# A nanobody against the helical face of a plasmid stabilization system protein

A phenylalanine ring lies on the helical face of this target, a plasmid stabilization system protein, with aliphatic side chains beside it and charged and polar residues around the rim. The binder is a nanobody that meets this face with all three CDR loops.

Target sequence: MVEIIWTELALSDLNDIAEYIALENVVAAKQLVQTVFTKVERLADFPESGRVPPELEHLNYREVVVSPCRVFYKYDDAKVRILFVMRAERDLRRLMLTKQ

Starting nanobody sequence: QLQLQESGPGLVKPSETLSLTCTVSGGSTSRLVYSWGWIRQPPGKGLEWIGHISKLEPPKYNPSLENRVTISVDTSKNQFSLKLSSVTAADTAVYYCARGLLLYSIRSSGGSYYRGQGTLVTVSS

All structures and binding outcomes here are computed, and none has been measured. Numbering is sequential along each chain and follows no antibody scheme. Every substitution is in the binder, and each variant is compared with the parent sequence, the best design up to that point.

## CDR1 and CDR2 along the helices

The first variant combines R31A in CDR1 with L56Y in CDR2. Binder Arg31 rests against target Asn15, and binder Leu56 against target Lys30 and Val33. The predicted verdict is stabilizing for binding, and both substitutions enter the parent sequence.

Ala31 only grazes the target, while Tyr56 lies against target Val26 and Lys30, with a backbone hydrogen bond to the latter. Binder Glu57 loses its hydrogen bond to target Gln34, but CDR1 gains backbone hydrogen bonds to target Asn15 and Glu19, and binder Lys55 forms a salt bridge with that glutamate. The loops appear to settle differently, though neither substitution can be credited alone.

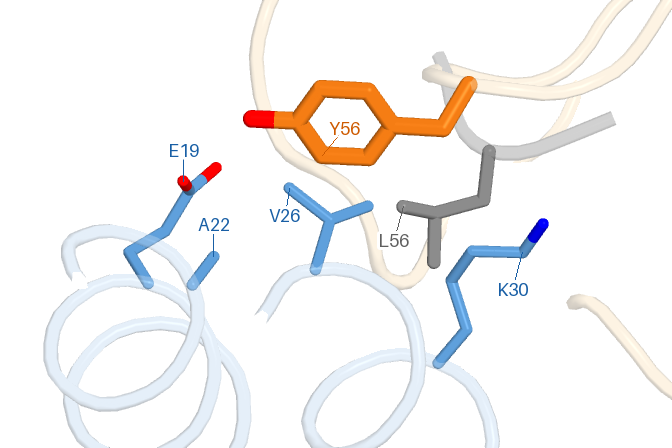
L56Y near target Glu19, Ala22, Val26 and Lys30, with the old binder overlaid on the new pose, the old side chain gray, the new one orange and target residues blue. Throughout, dashed lines are the polar contacts of just the one model drawn; the discussion ignores those that don't recur across predictions.

V33Y replaces binder Val33, which touches target Leu14, Asn15 and the target's own Val33, and has a backbone hydrogen bond to that asparagine. The substitution is predicted to weaken binding greatly and is set aside. No reliable pose emerges, so crowding by the large ring is only an inference.

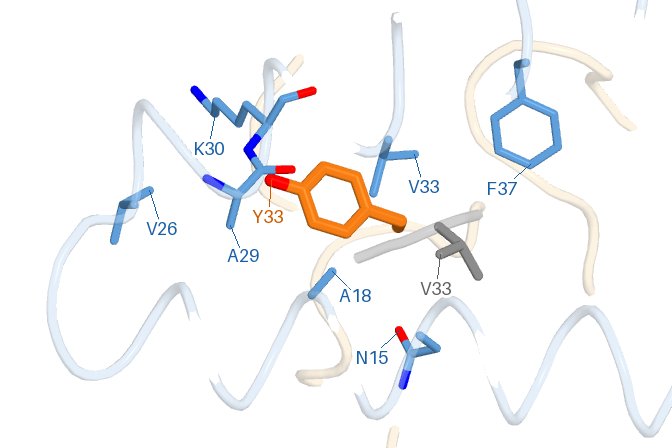
V33Y among target Asn15, Ala18, Val26, Ala29, Lys30, Val33 and Phe37.

Y34F removes the hydroxyl from binder Tyr34, which hydrogen-bonds to target Glu8 and leans on target Leu11. If it is applied, binding is expected to go up, and it joins the parent sequence. Phe34 keeps the leucine contact without the hydrogen bond, and binder Leu103 leaves target Phe37. The ring seems to be the useful part; a partly buried hydroxyl may cost more in lost hydration than its bond repays.

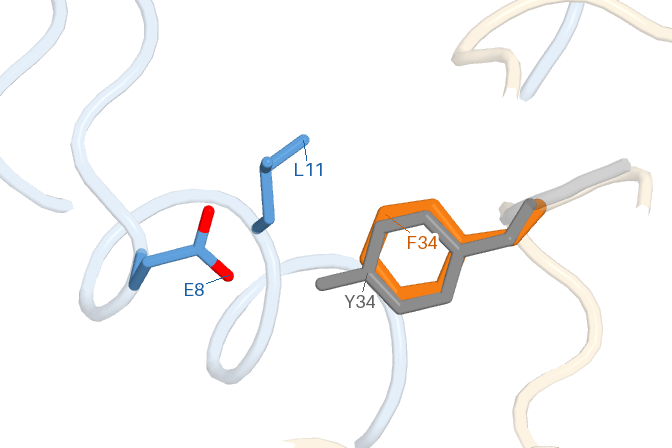
Y34F beside target Glu8 and Leu11.

V33Y is now tried with Phe34 next door, the binder's valine still touching target Leu14, Asn15 and Val33. Set against the parent sequence, its modelled binding is far inferior. Again there is no dependable pose, which suggests that trimming the neighbor makes no room for tyrosine.

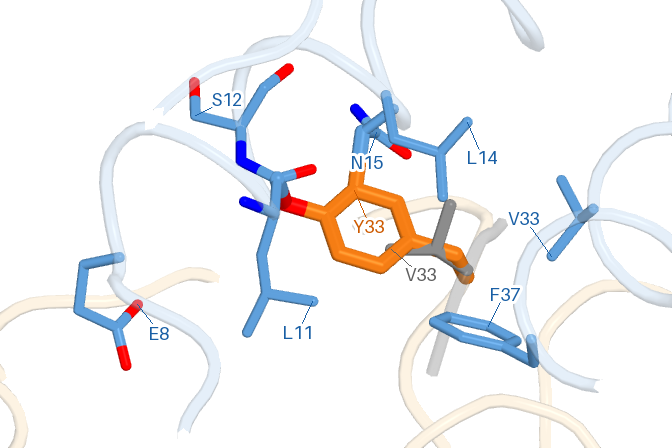
V33Y with target Glu8, Leu11, Leu14, Asn15, Val33 and Phe37.

## CDR3 and the charged rim

K55R and R99F alter two salt bridges, from binder Lys55 to target Glu19 and from binder Arg99 to target Glu8. When both are applied, association is predicted to weaken sharply, and neither is kept. The complex cannot be modelled with confidence. Phenylalanine cannot supply the lost charge, a plausible cause, but the two effects are not separated.

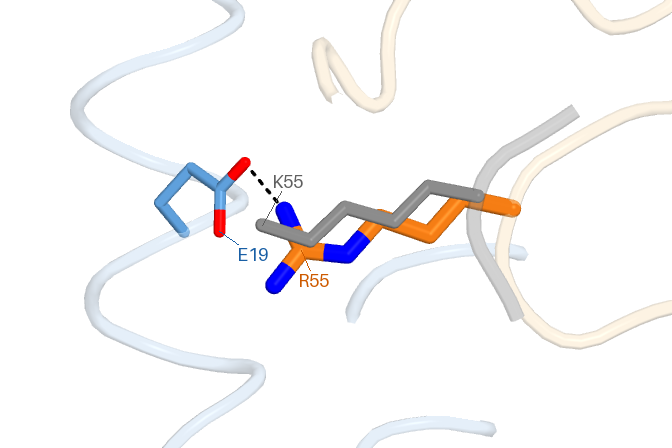
K55R beside target Glu19.

S105I changes binder Ser105, a CDR3 residue with no lasting target contact. The computed verdict is neutral for binding, and serine stays. Isoleucine also finds no steady partner, so its added nonpolar surface probably goes unused.

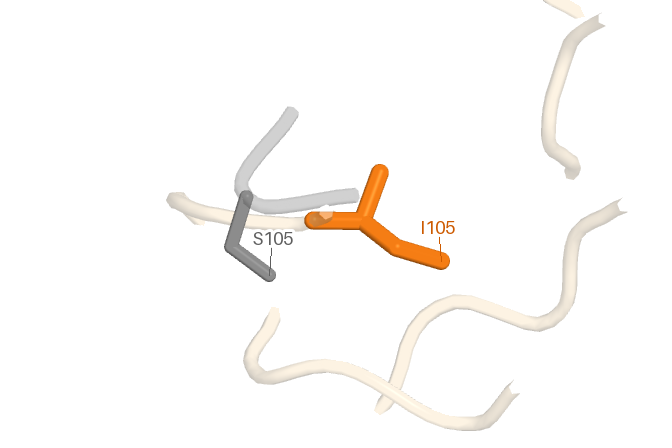
S105I, with no target residue near enough to be drawn.

L103G removes the side chain of binder Leu103, which now has no stable hold on the target. It is predicted to strengthen binding and is carried forward. Gly103 brushes target Gln34, binder Leu102 trades target Phe37 for Lys30, and binder Leu101 loses target Trp6 and Leu11. These contacts do not explain the gain; glycine may let the loop adopt a less strained shape.

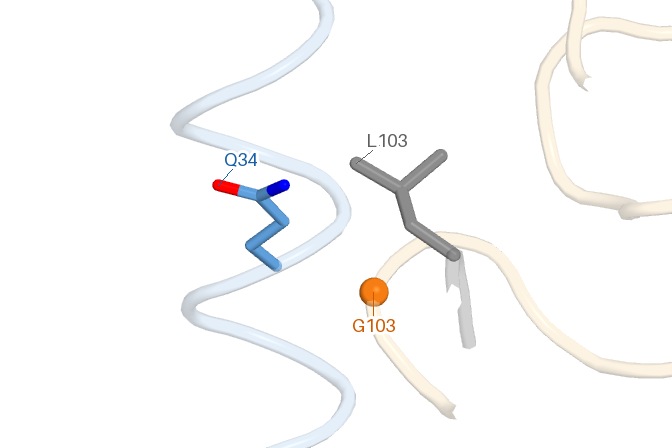
L103G near target Gln34.

Y104I replaces binder Tyr104, which lies against target Phe37 and Glu41. If it is applied, binding is expected to stay flat, so the parent sequence stands. Isoleucine touches the same residues, suggesting that this contact needs no aromatic ring.

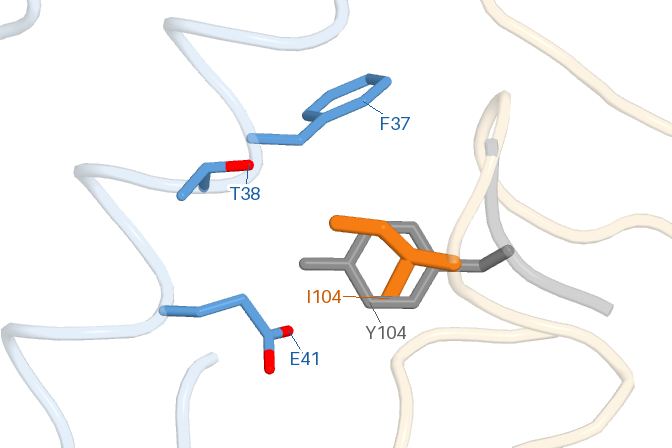
Y104I beside target Phe37, Thr38 and Glu41.

R99K exchanges binder Arg99, the salt-bridge partner of target Glu8, for another cation. Against the parent sequence, its predicted binding is far inferior. Lys99 makes no steady target contact, and target Glu19 swaps its backbone hydrogen bond with binder Leu32 for a hydrogen bond with binder Tyr56. Charge alone seems insufficient: arginine reaches farther, and its flat guanidinium group can engage both oxygens of a carboxylate.

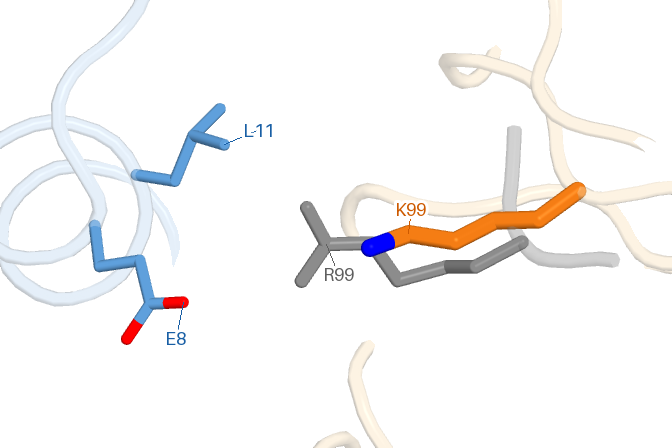
R99K near target Glu8 and Leu11.

E57Y and R99Y put tyrosines in place of binder Glu57, which pairs with target Lys30, and binder Arg99, which pairs with target Glu8. With both applied, the modelled interaction weakens greatly. Tyr57 still touches the lysine, but both salt bridges vanish, as do CDR1 backbone hydrogen bonds to target Asn15 and Glu19. New CDR1 packing against target Val33 and Phe37 apparently cannot compensate.

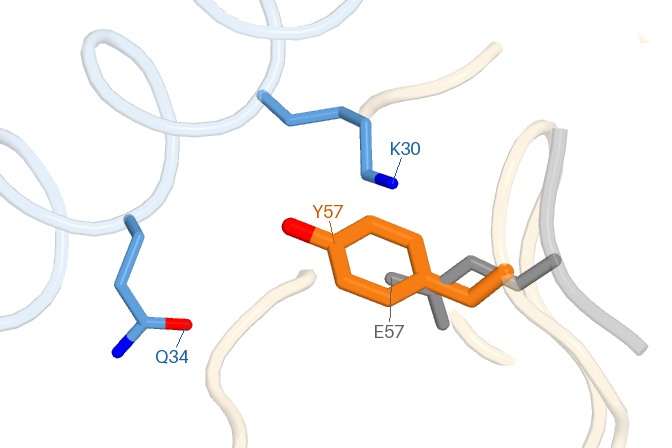
E57Y beside target Lys30 and Gln34.

V33F and Y104R change binder Val33, seated against target Leu14, Asn15 and Val33, and binder Tyr104, against target Phe37 and Glu41. The predicted verdict is strongly destabilizing. Phe33 loses the leucine contact and the backbone hydrogen bond to the asparagine, while Arg104 gives up the phenylalanine and forms a salt bridge with the glutamate. The V33Y results cast suspicion on the ring at position 33, although Y104R is not tested alone.

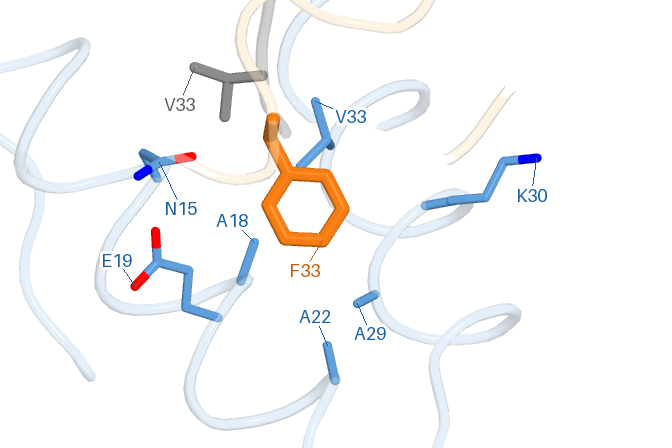
V33F among target Asn15, Ala18, Glu19, Ala22, Ala29, Lys30 and Val33.

G110R adds a long side chain at binder Gly110, which has no persistent target contact. It is predicted to leave binding about unchanged and is not adopted. Arg110 does form a salt bridge with target Glu41, but an ion pair at the rim may barely repay the cost of shedding water and ordering a flexible side chain.

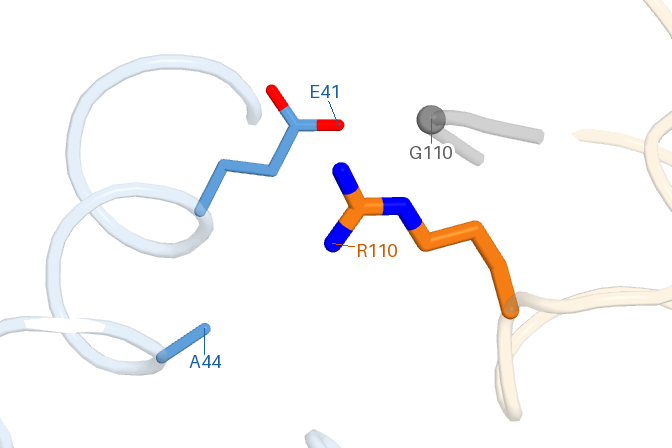
G110R near target Glu41 and Ala44, with the old binder overlaid on the new pose.

R99Q and L102H replace binder Arg99, paired with target Glu8, and binder Leu102, which touches target Lys30, Val33 and Gln34. If both are applied, binding is expected to go down. Gln99 has no steady partner, and His102 loses the lysine contact, though CDR1 and CDR2 gain some packing. The missing salt bridge is a likely contributor, as with R99K.

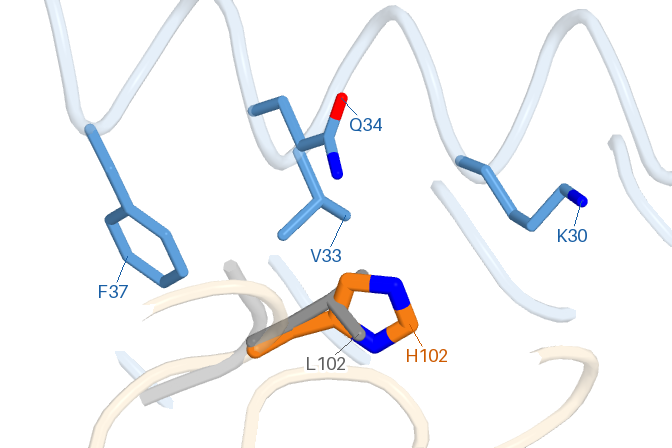
L102H beside target Lys30, Val33, Gln34 and Phe37.

## The nonpolar center and its borders

A31L and V33D change binder Ala31, which skims target Asn15 and Glu19, and binder Val33, set against target Leu14, Asn15 and Val33. Compared with the parent sequence, computed binding is far inferior. Leu31 touches target Asn15; Asp33 touches target Asn15 and Phe37 but lacks valine's aliphatic contacts and backbone hydrogen bond. A carboxylate in nonpolar surroundings is probably costly, though its share is not isolated.

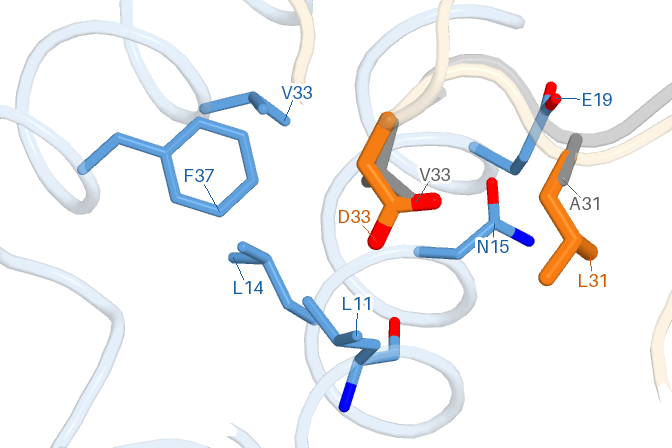
V33D and A31L with target Leu11, Leu14, Asn15, Glu19, Val33 and Phe37.

V33L enlarges the same binder valine, between target Leu14, Asn15 and Val33, by one carbon. When it is applied, the hold on the target is predicted to weaken greatly. Leucine keeps valine's contacts and adds target Leu11 and Phe37, while binder Leu32 loses target Ala18. The longer side chain may wedge the loop out of place, so touching more residues need not mean a better fit.

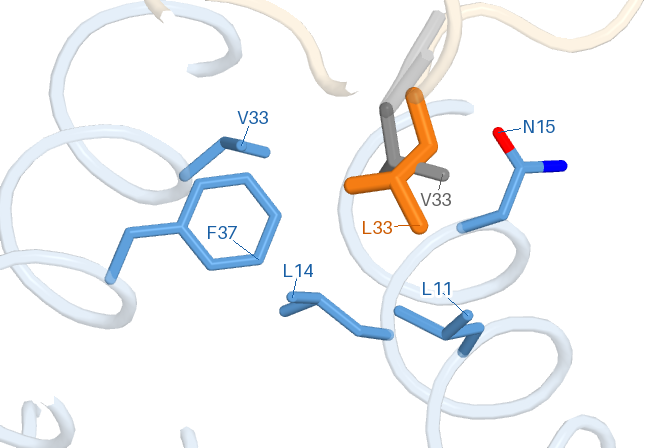
V33L among target Leu11, Leu14, Asn15, Val33 and Phe37.

L32I and Y104L replace binder Leu32, which rests on target Ala18 and Glu19, and binder Tyr104, on target Phe37 and Glu41. The modelled verdict is neutral, and neither is retained. Ile32 preserves the packing and the backbone hydrogen bonds while also pressing on target Asn15 and Ala29, and Leu104 keeps tyrosine's partners. Both positions seem to accept other nonpolar shapes.

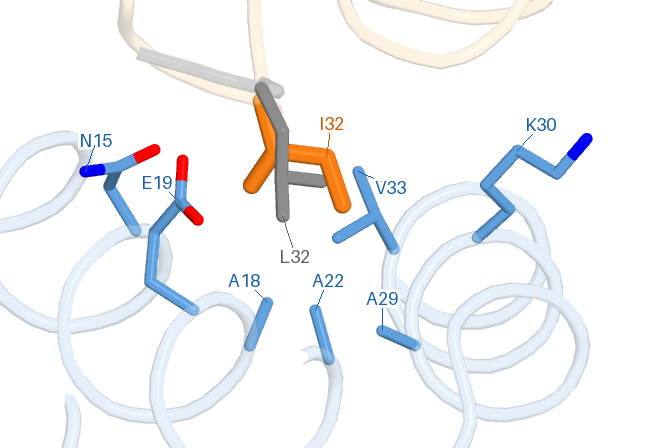
L32I near target Asn15, Ala18, Glu19, Ala22, Ala29, Lys30 and Val33.

L102A shortens binder Leu102, which lies across target Lys30, Val33 and Gln34. It is predicted to leave binding essentially unchanged, and leucine remains. Ala102 loses that packing but makes a backbone hydrogen bond to target Gln34, while binder Leu32 loses one to target Glu19. Either the changes offset each other or the leucine contributes little.

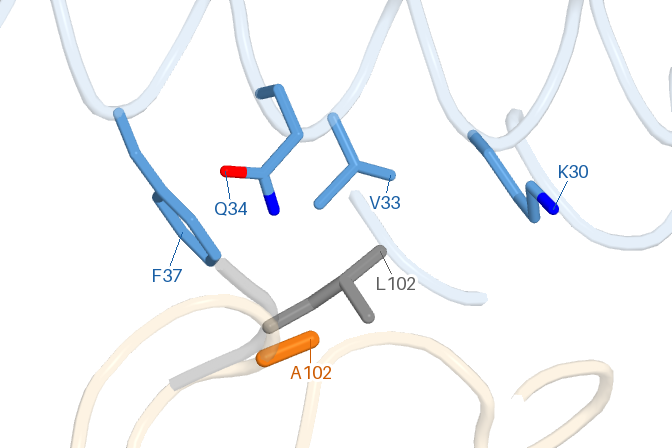
L102A beside target Lys30, Val33, Gln34 and Phe37.

V33S puts a small polar residue where binder Val33 meets target Leu14, Asn15 and Val33. If it is applied, predicted binding goes down. Serine keeps the backbone hydrogen bond to the asparagine and adds a side-chain bond, but loses the leucine contact. The new bond apparently does not replace valine's nonpolar packing.

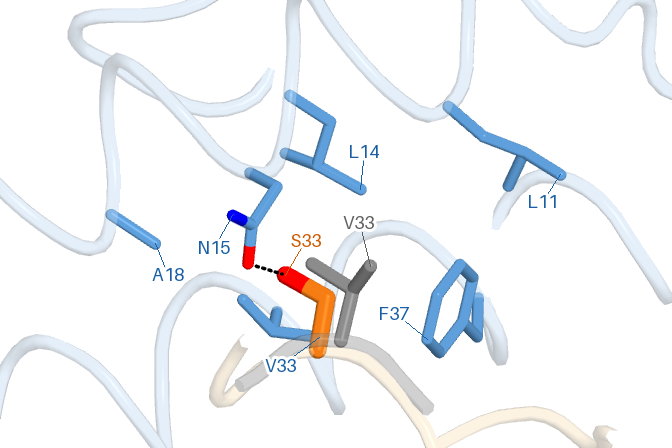
V33S among target Leu11, Leu14, Asn15, Ala18, Val33 and Phe37.

A31K places a cation at binder Ala31, which lightly touches target Asn15 and Glu19. Set against the parent sequence, its computed binding is indistinguishable, and alanine stays. Lys31 rests on target Asn15 without forming a salt bridge, consistent with a tolerant edge position.

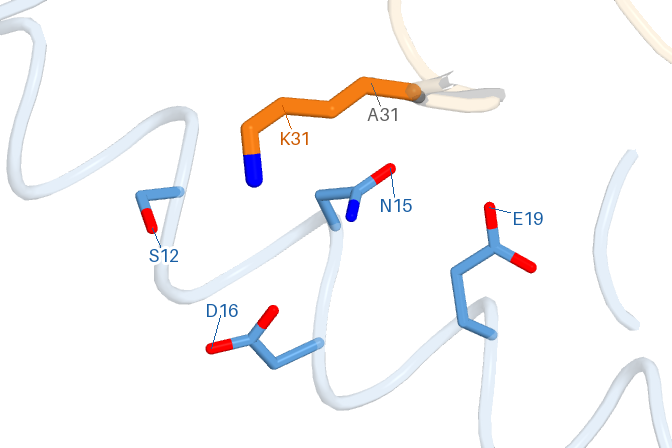
A31K near target Ser12, Asn15, Asp16 and Glu19.

## The whole interface

The best design in the series carries R31A, Y34F, L56Y and L103G. It is predicted to bind far better than the starting nanobody, and its interface is modelled with confidence.

Final sequence: QLQLQESGPGLVKPSETLSLTCTVSGGSTSALVFSWGWIRQPPGKGLEWIGHISKYEPPKYNPSLENRVTISVDTSKNQFSLKLSSVTAADTAVYYCARGLLGYSIRSSGGSYYRGQGTLVTVSS

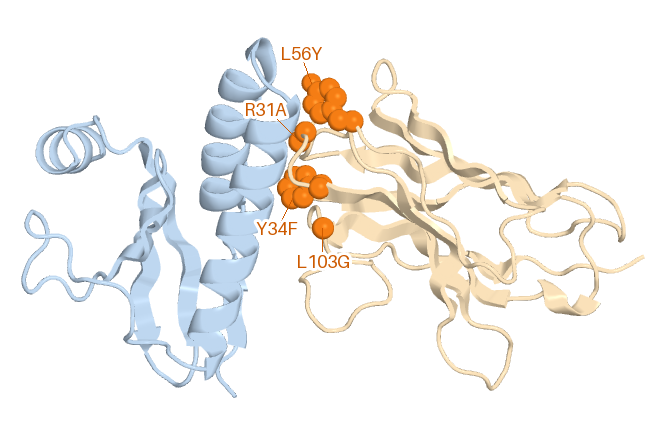
The final complex, with the target pale blue, the binder pale orange and side chains that differ from the start as orange spheres.

The predictions favor two binder residues above all. One is valine at position 33, compact and nonpolar against target Leu14, Asn15 and Val33. The other is arginine at position 99, reaching target Glu8. Around them, the favored design has an aliphatic residue at 32, CDR1 backbone hydrogen bonds to target Asn15 and Glu19, phenylalanine at 34 against target Leu11, and glycine at 103. Tyr56 and Ala31 are supported as a pair.

Binder Leu101 and a sizable hydrophobic side chain at 104 cover target Phe37, while binder Lys55 and Glu57 pair with target Glu19 and Lys30, although the individual worth of positions 55, 57 and 101 is untested. Binder positions 31, 102, 105 and 110 show some latitude. The predictions argue against larger, polar or charged residues at 33, against replacing Arg99 even with lysine, and against assuming that an added contact means tighter binding.